Nanobody design against a MoaD family protein

Target, a bacterial MoaD family protein: MLIKYFADVRQLSGCEDQPWTKAAPTLRELLEGLGAQHGAGFRERVFSGQELSPTIIILVNGHHVAHLQGLQTKLGPEDTVAIFPMVAGG

Starting nanobody (numbered sequentially, not by an antibody scheme): QVQLQESGGGLVQPGGSLRLSCAASGRLSALYLGSWFRQAPGKEREFVAVAGPGGDAAFYADSVQGRFTVSRDDAKNTVYLQMNSLKPEDTAVYYCAIYNPAGPHDWTDYWGQGTQVTVSA

Modelled complex:
């Protein structure tokens, strides 16, 4: 699957686009894997406790995850996941 | 209390261009996402494009990448879709959708009524 990062999230990931080939059956597992890779700053940006941070917007194939199954949204190898901050960035 | 009005649809020949507009009435957060979906006859509604805050906060479906450009004019509370190199496969009703954060856990989405785009010789 392909992960796309925007604005200040891009600074935490260190890249604009990233393929992800490791197992990630749900959005939660994907985001936990990305946090393990990119470090605590990334994890703290994306999660608030055990929930998705209210300042992060995630689209799966262009659909906001609030209209899917949230962190339980199932993911596949052909999916594109876009991670946006809620705050307007430079 | 946001209402959306799409305009700019119509009939165009293959290879032609159209610019869709989505004017929002009411107050939007500066952090809203402006998006376009489309629905062809007998098919499910599919994602086309989304514009977020910031200069490079745009994302496109593979089928329109390189041909369509989504943008925002926040002074006019308007989302645009510039459609170039149109193909008959682009024929659909195009819907504007705005995802507006009202608070940390409160996302309200608004949908327009749609505008018809027909690409035929």
């Amino acid at each position: 699957m392909l992960i796309k990062y925007f604005a200040d999230v891009r600074q935490l990931s260190g890249c604009e686009d990233q393929p992800w080939t490791k197992a990630a059956p749900t959005l939660r597992e994907l985001l936990e894997g990305l946090g393990a890779q990119h470090g605590a700053g990334f994890r703290e940006r994306v999660f608030s406790g055990q929930e998705l941070s209210p300042t992060i917007i995630i689209l799966v194939n262009g659909h906001h995850v609030a209209h899917l199954q949230g962190l339980q949204t199932k993911l596949g190898p052909e999916d594109t996941v876009a991670i946006f901050p809620m705050v307007a960035g430079g | 209390q946001v209402q959306l009005q799409e305009s700019g649809g119509g009939l165009v020949q293959p290879g032609g261009s159209l610019r869709l507009s989505c004017a929002a009435s009411g107050r939007l957060s500066a952090l809203y996402l402006g998006s376009w979906f489309r629905q062809a006859p007998g098919k499910e509604r599919e994602f086309v494009a989304v514009a977020g805050p910031g200069g490079d906060a745009a994302f496109y479906a593979d089928s329109v990448q390189g041909r369509f450009t989504v943008s925002r004019d926040d002074a006019k509370n308007t989302v645009y879709l510039q459609m170039n190199s149109l193909k008959p496969e682009d024929t659909a009703v195009y819907y504007c959708a705005i995802y507006n954060p009202a608070g940390p856990h409160d996302w309200t989405d608004y949908w327009g009524q749609g505008t018809q785009v027909t690409v035929s010789a």

All structures and changes in binding described here were predicted, not measured.

Round 1. Ala57Pro in the binder's CDR2 and His105Arg in CDR3 were made together. The starting design had no reliable pose, so neither old residue had assignable contacts. The pair lowered predicted affinity. The variant also lacked a reliable pose, leaving the drop unexplained. The starting design remained the current lead.

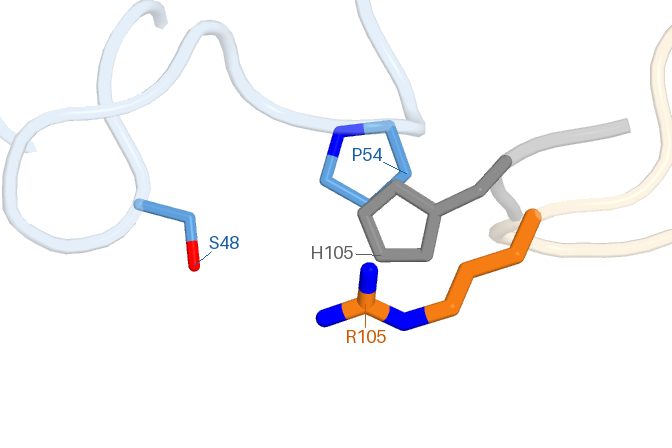
His105Arg near target Ser48 and Pro54, with the old side chain gray, the new one orange and target residues blue. The close-ups each come from a single predicted structure, whose polar contacts are dashed; a bond that most other predictions lack is treated as absent in the text.

Round 2. Tyr99Asp edited a CDR3 residue whose contacts were likewise undefined. The mutant was expected to bind more avidly than the current lead, and replaced it. A credible pose emerged, with Asp99 hydrogen-bonded to His67 on a target helix. A short carboxylate probably suited the imidazole better than a bulky phenol did.

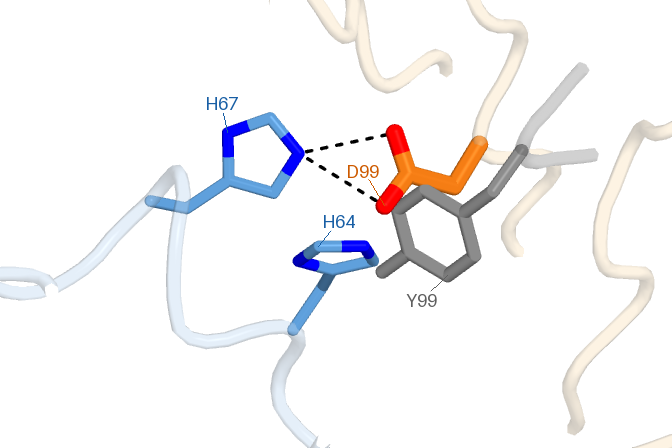
Tyr99Asp with target His64 and His67.

Round 3. Thr108Lys changed a CDR3 residue that only grazed target His67. With lysine swapped in, predicted binding ended up about level with the current lead, and the edit was not kept. Lys108 also just brushed His67, suggesting a peripheral position. Binder Pro104 lost its contact with target Pro54 at no evident cost.

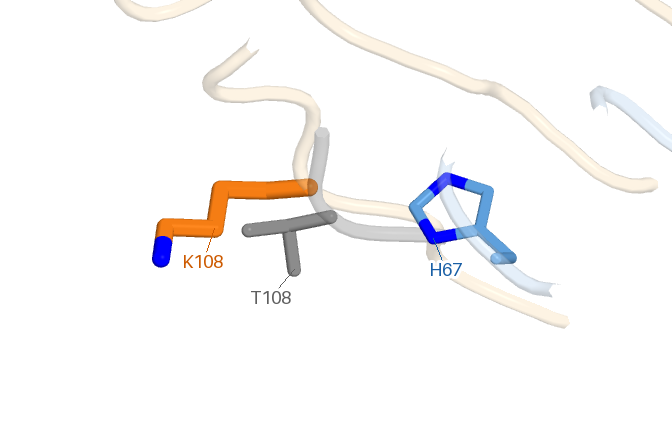
Thr108Lys with target His67.

Round 4. Asp56Met and Phe59Met in CDR2 were combined with Asp99His. Asp56 had skimmed target Phe6, Phe59 had rested on target strand residues Phe6, Leu59 and Ala82, and Asp99 had bonded to His67. Set against the current lead, the variant's modelled binding was inferior, and it was dropped. No dependable pose remained. Losing the aromatic ring or the carboxylate could have been responsible, but the edits were not separated.

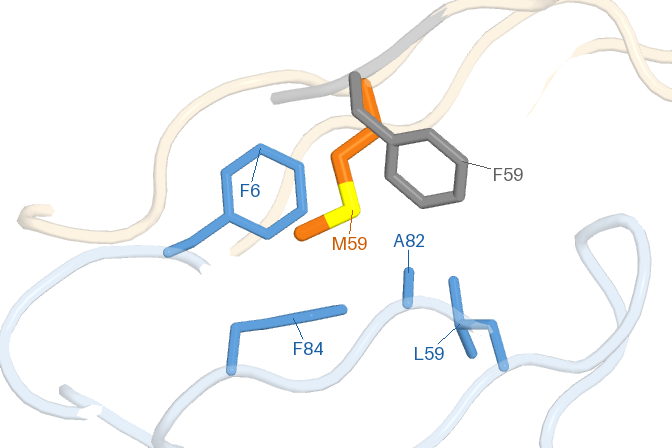
Phe59Met laid onto the earlier pose, with target Phe6, Leu59, Ala82 and Phe84.

Round 5. Asp56Met was paired with Asp99Ser, again replacing the light touch on target Phe6 and the partner of target His67. Predicted affinity fell sharply relative to the current lead, which stayed. The variant could not be placed with confidence. Serine may have been too short to reach His67, though Met56 could also have contributed.

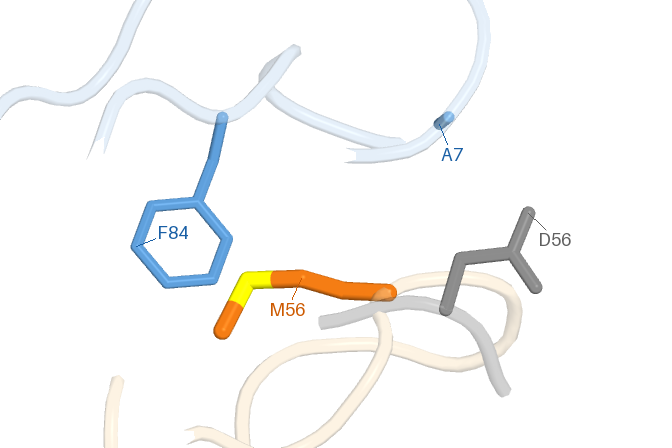
Asp56Met with target Ala7 and Phe84.

Round 6. Pro53Phe replaced a CDR2 proline that lay against Val87 in the target's C-terminal loop. In a word, the prediction was worse, and by a wide margin, so proline stayed. The pose became uncertain. Phenylalanine may have crowded the site, or CDR2 may have needed proline's rigidity.

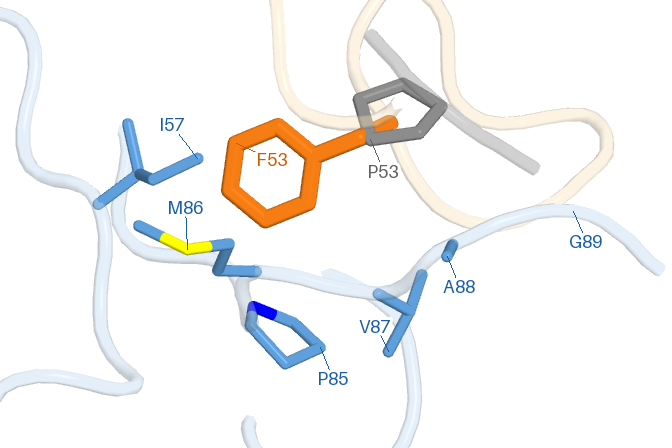
Pro53Phe laid onto the earlier pose, with target Ile57 and Pro85 through Gly89.

Round 7. Ala57Ile enlarged a CDR2 residue that had no persistent target contact. The edit greatly raised predicted affinity and was carried forward. Binder Ile57 now sat against target Phe6 and Phe84. Its branched hydrocarbon probably covered an aromatic patch on the target's sheet that alanine's methyl group could not reach.

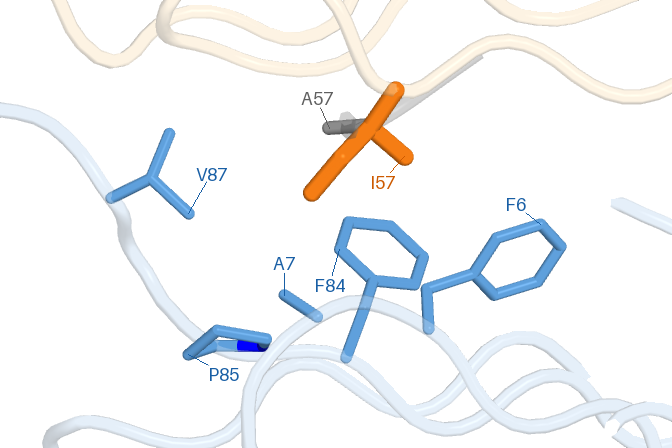
Ala57Ile with target Phe6, Ala7, Phe84, Pro85 and Val87.

Round 8. Leu33Tyr altered a CDR1 residue nestled against target Ile57 and Phe84. The mutant was expected to bind far less avidly than the current lead and was discarded. It gave no trustworthy pose. A longer, rigid ring with a polar tip probably fitted this hydrophobic spot less well than leucine.

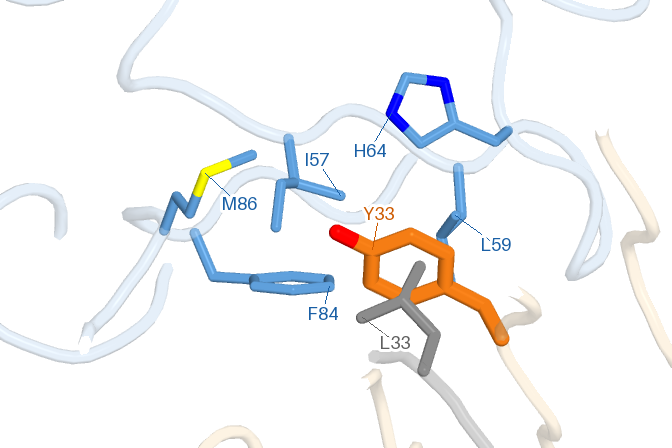
Leu33Tyr with target Ile57, Leu59, His64, Phe84 and Met86.

Round 9. Asp99Phe replaced the aspartate, which in the current lead hydrogen-bonded to both target His64 and His67 and leaned on the latter. With phenylalanine swapped in, the design ended up a much weaker predicted binder and was set aside. No firm pose survived. The ring could not make those hydrogen bonds and, like the original tyrosine, may have been too large.

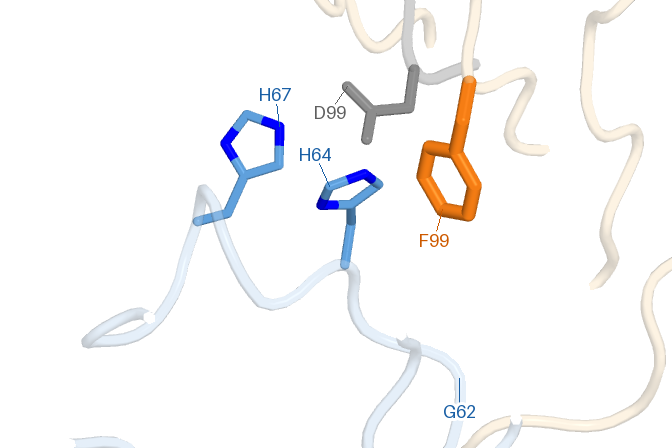
Asp99Phe with target Gly62, His64 and His67.

Round 10. Phe59Trp came with Asp109Glu in CDR3. Phe59 had covered target Phe6, Leu59 and Ala82, while Asp109 had lain against His67. The variant's computed binding was superior, and it became the current lead. Trp59 kept the old contacts and added target Lys4, Asn61, Gly62 and Thr80. Glu109 stayed on His67, and binder Ile57 gained target Pro85. The indole's broader coverage was a plausible cause, although this round could not divide the credit.

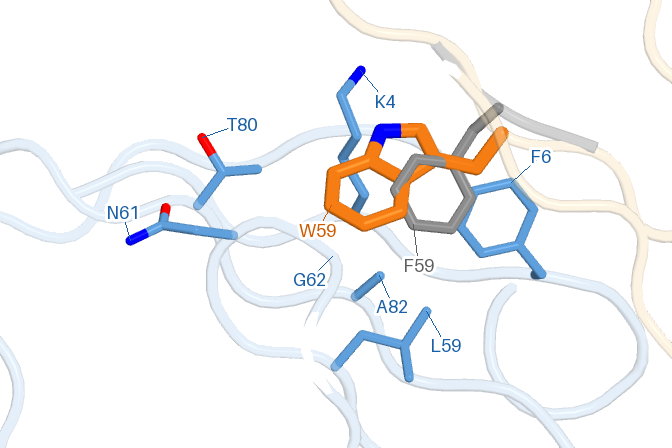
Phe59Trp with target Lys4, Phe6, Leu59, Asn61, Gly62, Thr80 and Ala82.

Round 11. Leu33Gly was combined with Pro53Ala and Gly54Gln in CDR2. Leu33 had packed against target Ile57 and Phe84, whereas the other two had no stable contact in the current lead. Predicted affinity fell steeply, and none of the edits was kept. The pose was unresolved. Glycine removed a hydrophobic side chain from the interface, and the other edits may have reshaped CDR2.

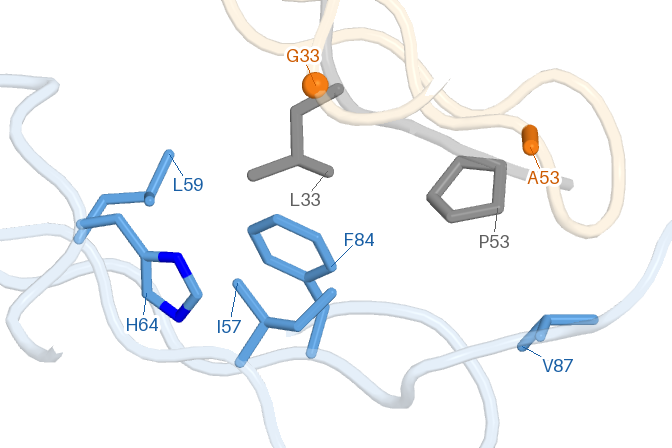
Leu33Gly and Pro53Ala laid onto the earlier pose, with target Ile57, Leu59, His64, Phe84 and Val87.

Round 12. Trp59Leu, Asp99Val and Glu109Met were tried together. Trp59 had spanned the target's sheet and adjoining loop, Asp99 had bonded to target His64 and His67, and Glu109 had touched His67. The prediction could be summed up as much worse, and the current lead stood. No convincing pose was found. Shrinking the tryptophan and removing both carboxylates beside the histidines may each have hurt.

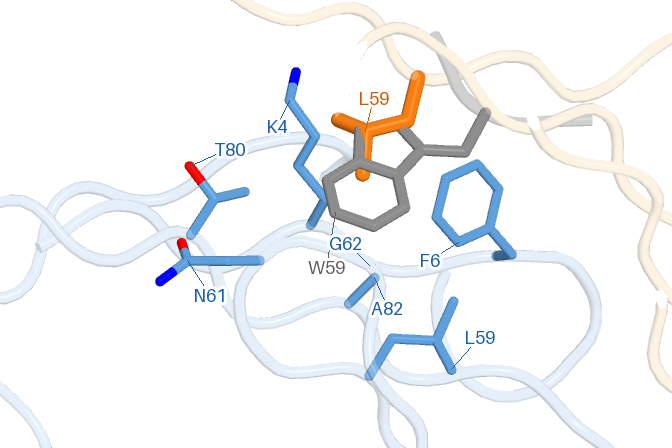
Trp59Leu with target Lys4, Phe6, Leu59, Asn61, Gly62, Thr80 and Ala82.

Round 13. Leu33Tyr was paired with Trp107Asn in CDR3. Leu33 had contacted target Ile57 and Phe84, and Trp107 had lain across target Ile57, His64, Ala66 and Met86. The pair greatly lowered predicted affinity and was not adopted. The pose was again uncertain. Asparagine probably covered little of that surface, but Tyr33 alone had already been very costly.

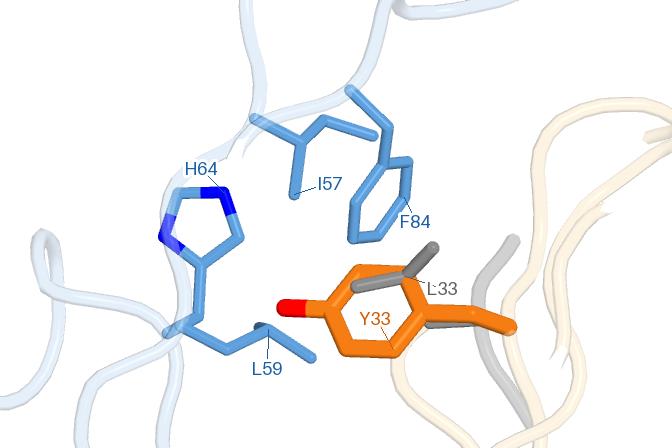
Leu33Tyr with target Ile57, Leu59, His64 and Phe84.

Round 14. Leu33Tyr was combined with Trp59Phe, changing the leucine on target Ile57 and Phe84 and the tryptophan spread over the sheet. The mutant was expected to bind much less avidly than the current lead, which was retained. This time a pose held. Tyr33 kept leucine's contacts and hydrogen-bonded to the target's Pro85 backbone, and binder Asp62 formed a salt bridge with target Lys4. Phe59 gained target Phe84 but lost Lys4, Asn61, Gly62 and Thr80. The new polar contacts apparently did not make up for poorer packing.

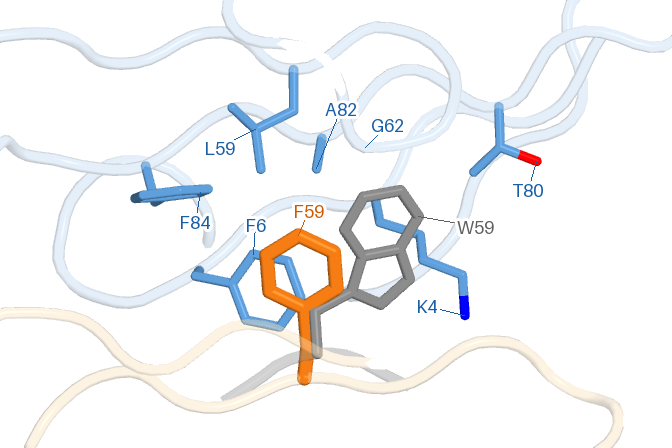
Trp59Phe with target Lys4, Phe6, Leu59, Gly62, Thr80, Ala82 and Phe84.

Round 15. Leu31Asn in CDR1, Ala58Leu in CDR2 and Asp99Asn were introduced together. Leu31 had rested on target Met86 and Val87, Ala58 had grazed Phe6, and Asp99 had bonded to His64 and His67. With all three swapped in, the design ended up a stronger predicted binder and became the current lead. Asn31 touched target Met86 and Gly90 and hydrogen-bonded to the Val87 backbone. Leu58 still only grazed Phe6, and Asn99 kept just the His67 bond. Elsewhere, binder Trp107 bonded to target His64, His105 bonded to the target's Leu52 backbone, and Pro53 gained target Phe84. The added hydrogen bonds may have helped, but no single edit could be credited.

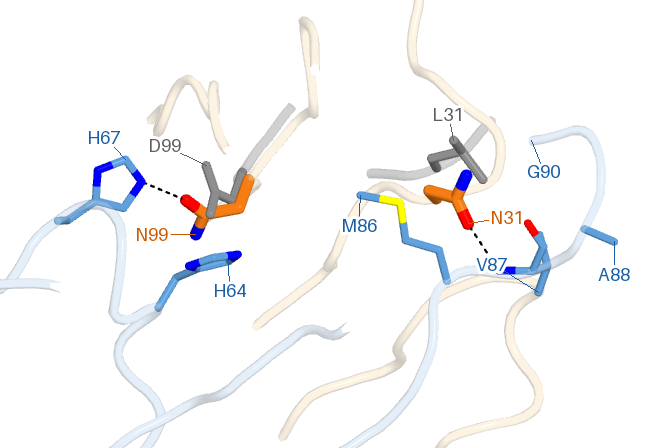
Leu31Asn and Asp99Asn with target His64, His67, Met86, Val87, Ala88 and Gly90.

Round 16. Ile57Asp was paired with Trp59Phe. Binder Ile57 had covered target Phe6, Phe84 and Pro85, next to Trp59's broad footprint on the sheet. Against the current lead, modelled binding was far inferior, and both edits were dropped. Asp57 retained only Phe84, Phe59 reached only target Lys4, Thr80 and Ala82, and binder Pro53 lost target Met86. A charge on the aromatic patch probably compounded the smaller ring's reduced coverage.

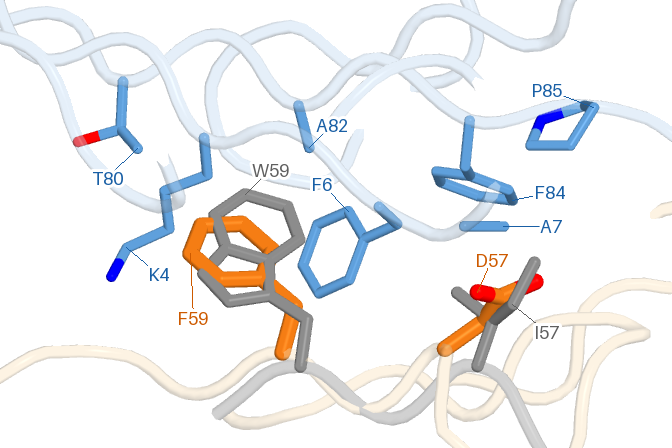
Trp59Phe and Ile57Asp with target Lys4, Phe6, Ala7, Thr80, Ala82, Phe84 and Pro85.

Round 17. Asn31Val was paired with Trp59Phe. Asn31 had held the target's tail through Met86, Gly90 and the Val87 backbone, while Trp59 had extended from the sheet to the Asn61–Gly62 loop. Predicted affinity fell, leaving the current lead in place. Val31 touched only Met86, without the hydrogen bond, and Phe59 covered only target Phe6, Leu59 and Ala82. Either loss could have explained the decline.

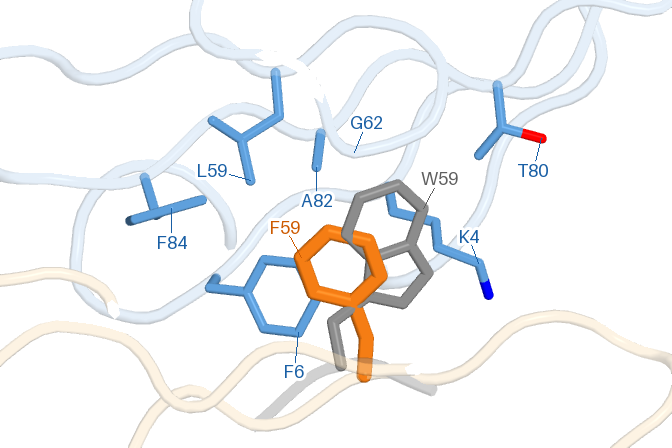
Trp59Phe with target Lys4, Phe6, Leu59, Gly62, Thr80, Ala82 and Phe84.

Round 18. Trp107Phe changed the ring that lay on target Ile57, His64, Ala66 and Met86 and hydrogen-bonded to His64. The one-word forecast was worse, so tryptophan stayed. Phe107 lost Ala66 and the His64 bond, although its backbone bonded to target His67. Both the indole's size and its NH group probably mattered.

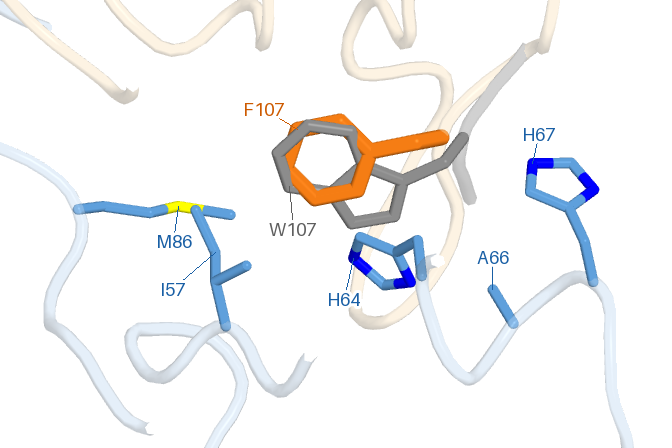
Trp107Phe with target Ile57, His64, Ala66, His67 and Met86.

Round 19. Asn31Asp was combined with Pro53Gln. Asn31 had bonded to the target's Val87 backbone and touched Met86 and Gly90, and Pro53 had sat against target Ile57, Phe84 and Met86. The pair sharply lowered predicted affinity and was not kept. No reliable pose remained. Aspartate lacked the amide's hydrogen-bond donor, and glutamine put a flexible polar group on a hydrophobic surface; either may have been disruptive.

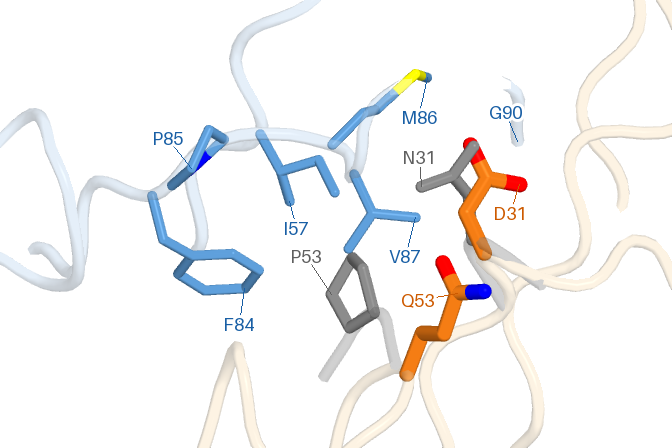
Asn31Asp and Pro53Gln laid onto the earlier pose, with target Ile57, Phe84, Pro85, Met86, Val87 and Gly90.

The best design came from round 15 and differed from the start by Leu31Asn, Ala57Ile, Ala58Leu, Phe59Trp, Tyr99Asn and Asp109Glu. It had a confidently modelled interface and far better predicted binding than the start.

Final sequence: QVQLQESGGGLVQPGGSLRLSCAASGRLSANYLGSWFRQAPGKEREFVAVAGPGGDILWYADSVQGRFTVSRDDAKNTVYLQMNSLKPEDTAVYYCAINNPAGPHDWTEYWGQGTQVTVSA

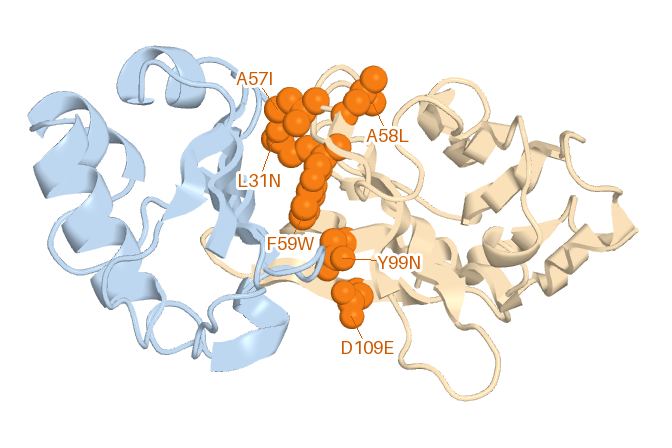
The final complex, with the target pale blue, the binder pale orange and side chains that differ from the start as orange spheres.

The predictions favored hydrophobic coverage of the target's sheet around Phe6, Ile57, Leu59 and Phe84. On the binder, that meant leucine at 33, proline at 53, isoleucine at 57 and a broad tryptophan at 59. Binder Val50 and framework Phe37 and Phe47 also packed against target Leu59 and the Asn61–His63 loop, but were never varied.

Around that core, the models favored well-placed hydrogen bonds: aspartate or asparagine at binder 99 for target His67, tryptophan at 107 for packing and bonding to target His64, and asparagine at 31 for the backbone of the target's tail. Binder His105 on the target's Leu52 backbone and Glu109 against His67 completed the edge.

Single edits argued against aromatic rings at binder 33, 53 and 99, and against shrinking Trp107. Combined edits suggested, less directly, avoiding a charge at 57, a smaller side chain at 59 and loss of the amide at 31.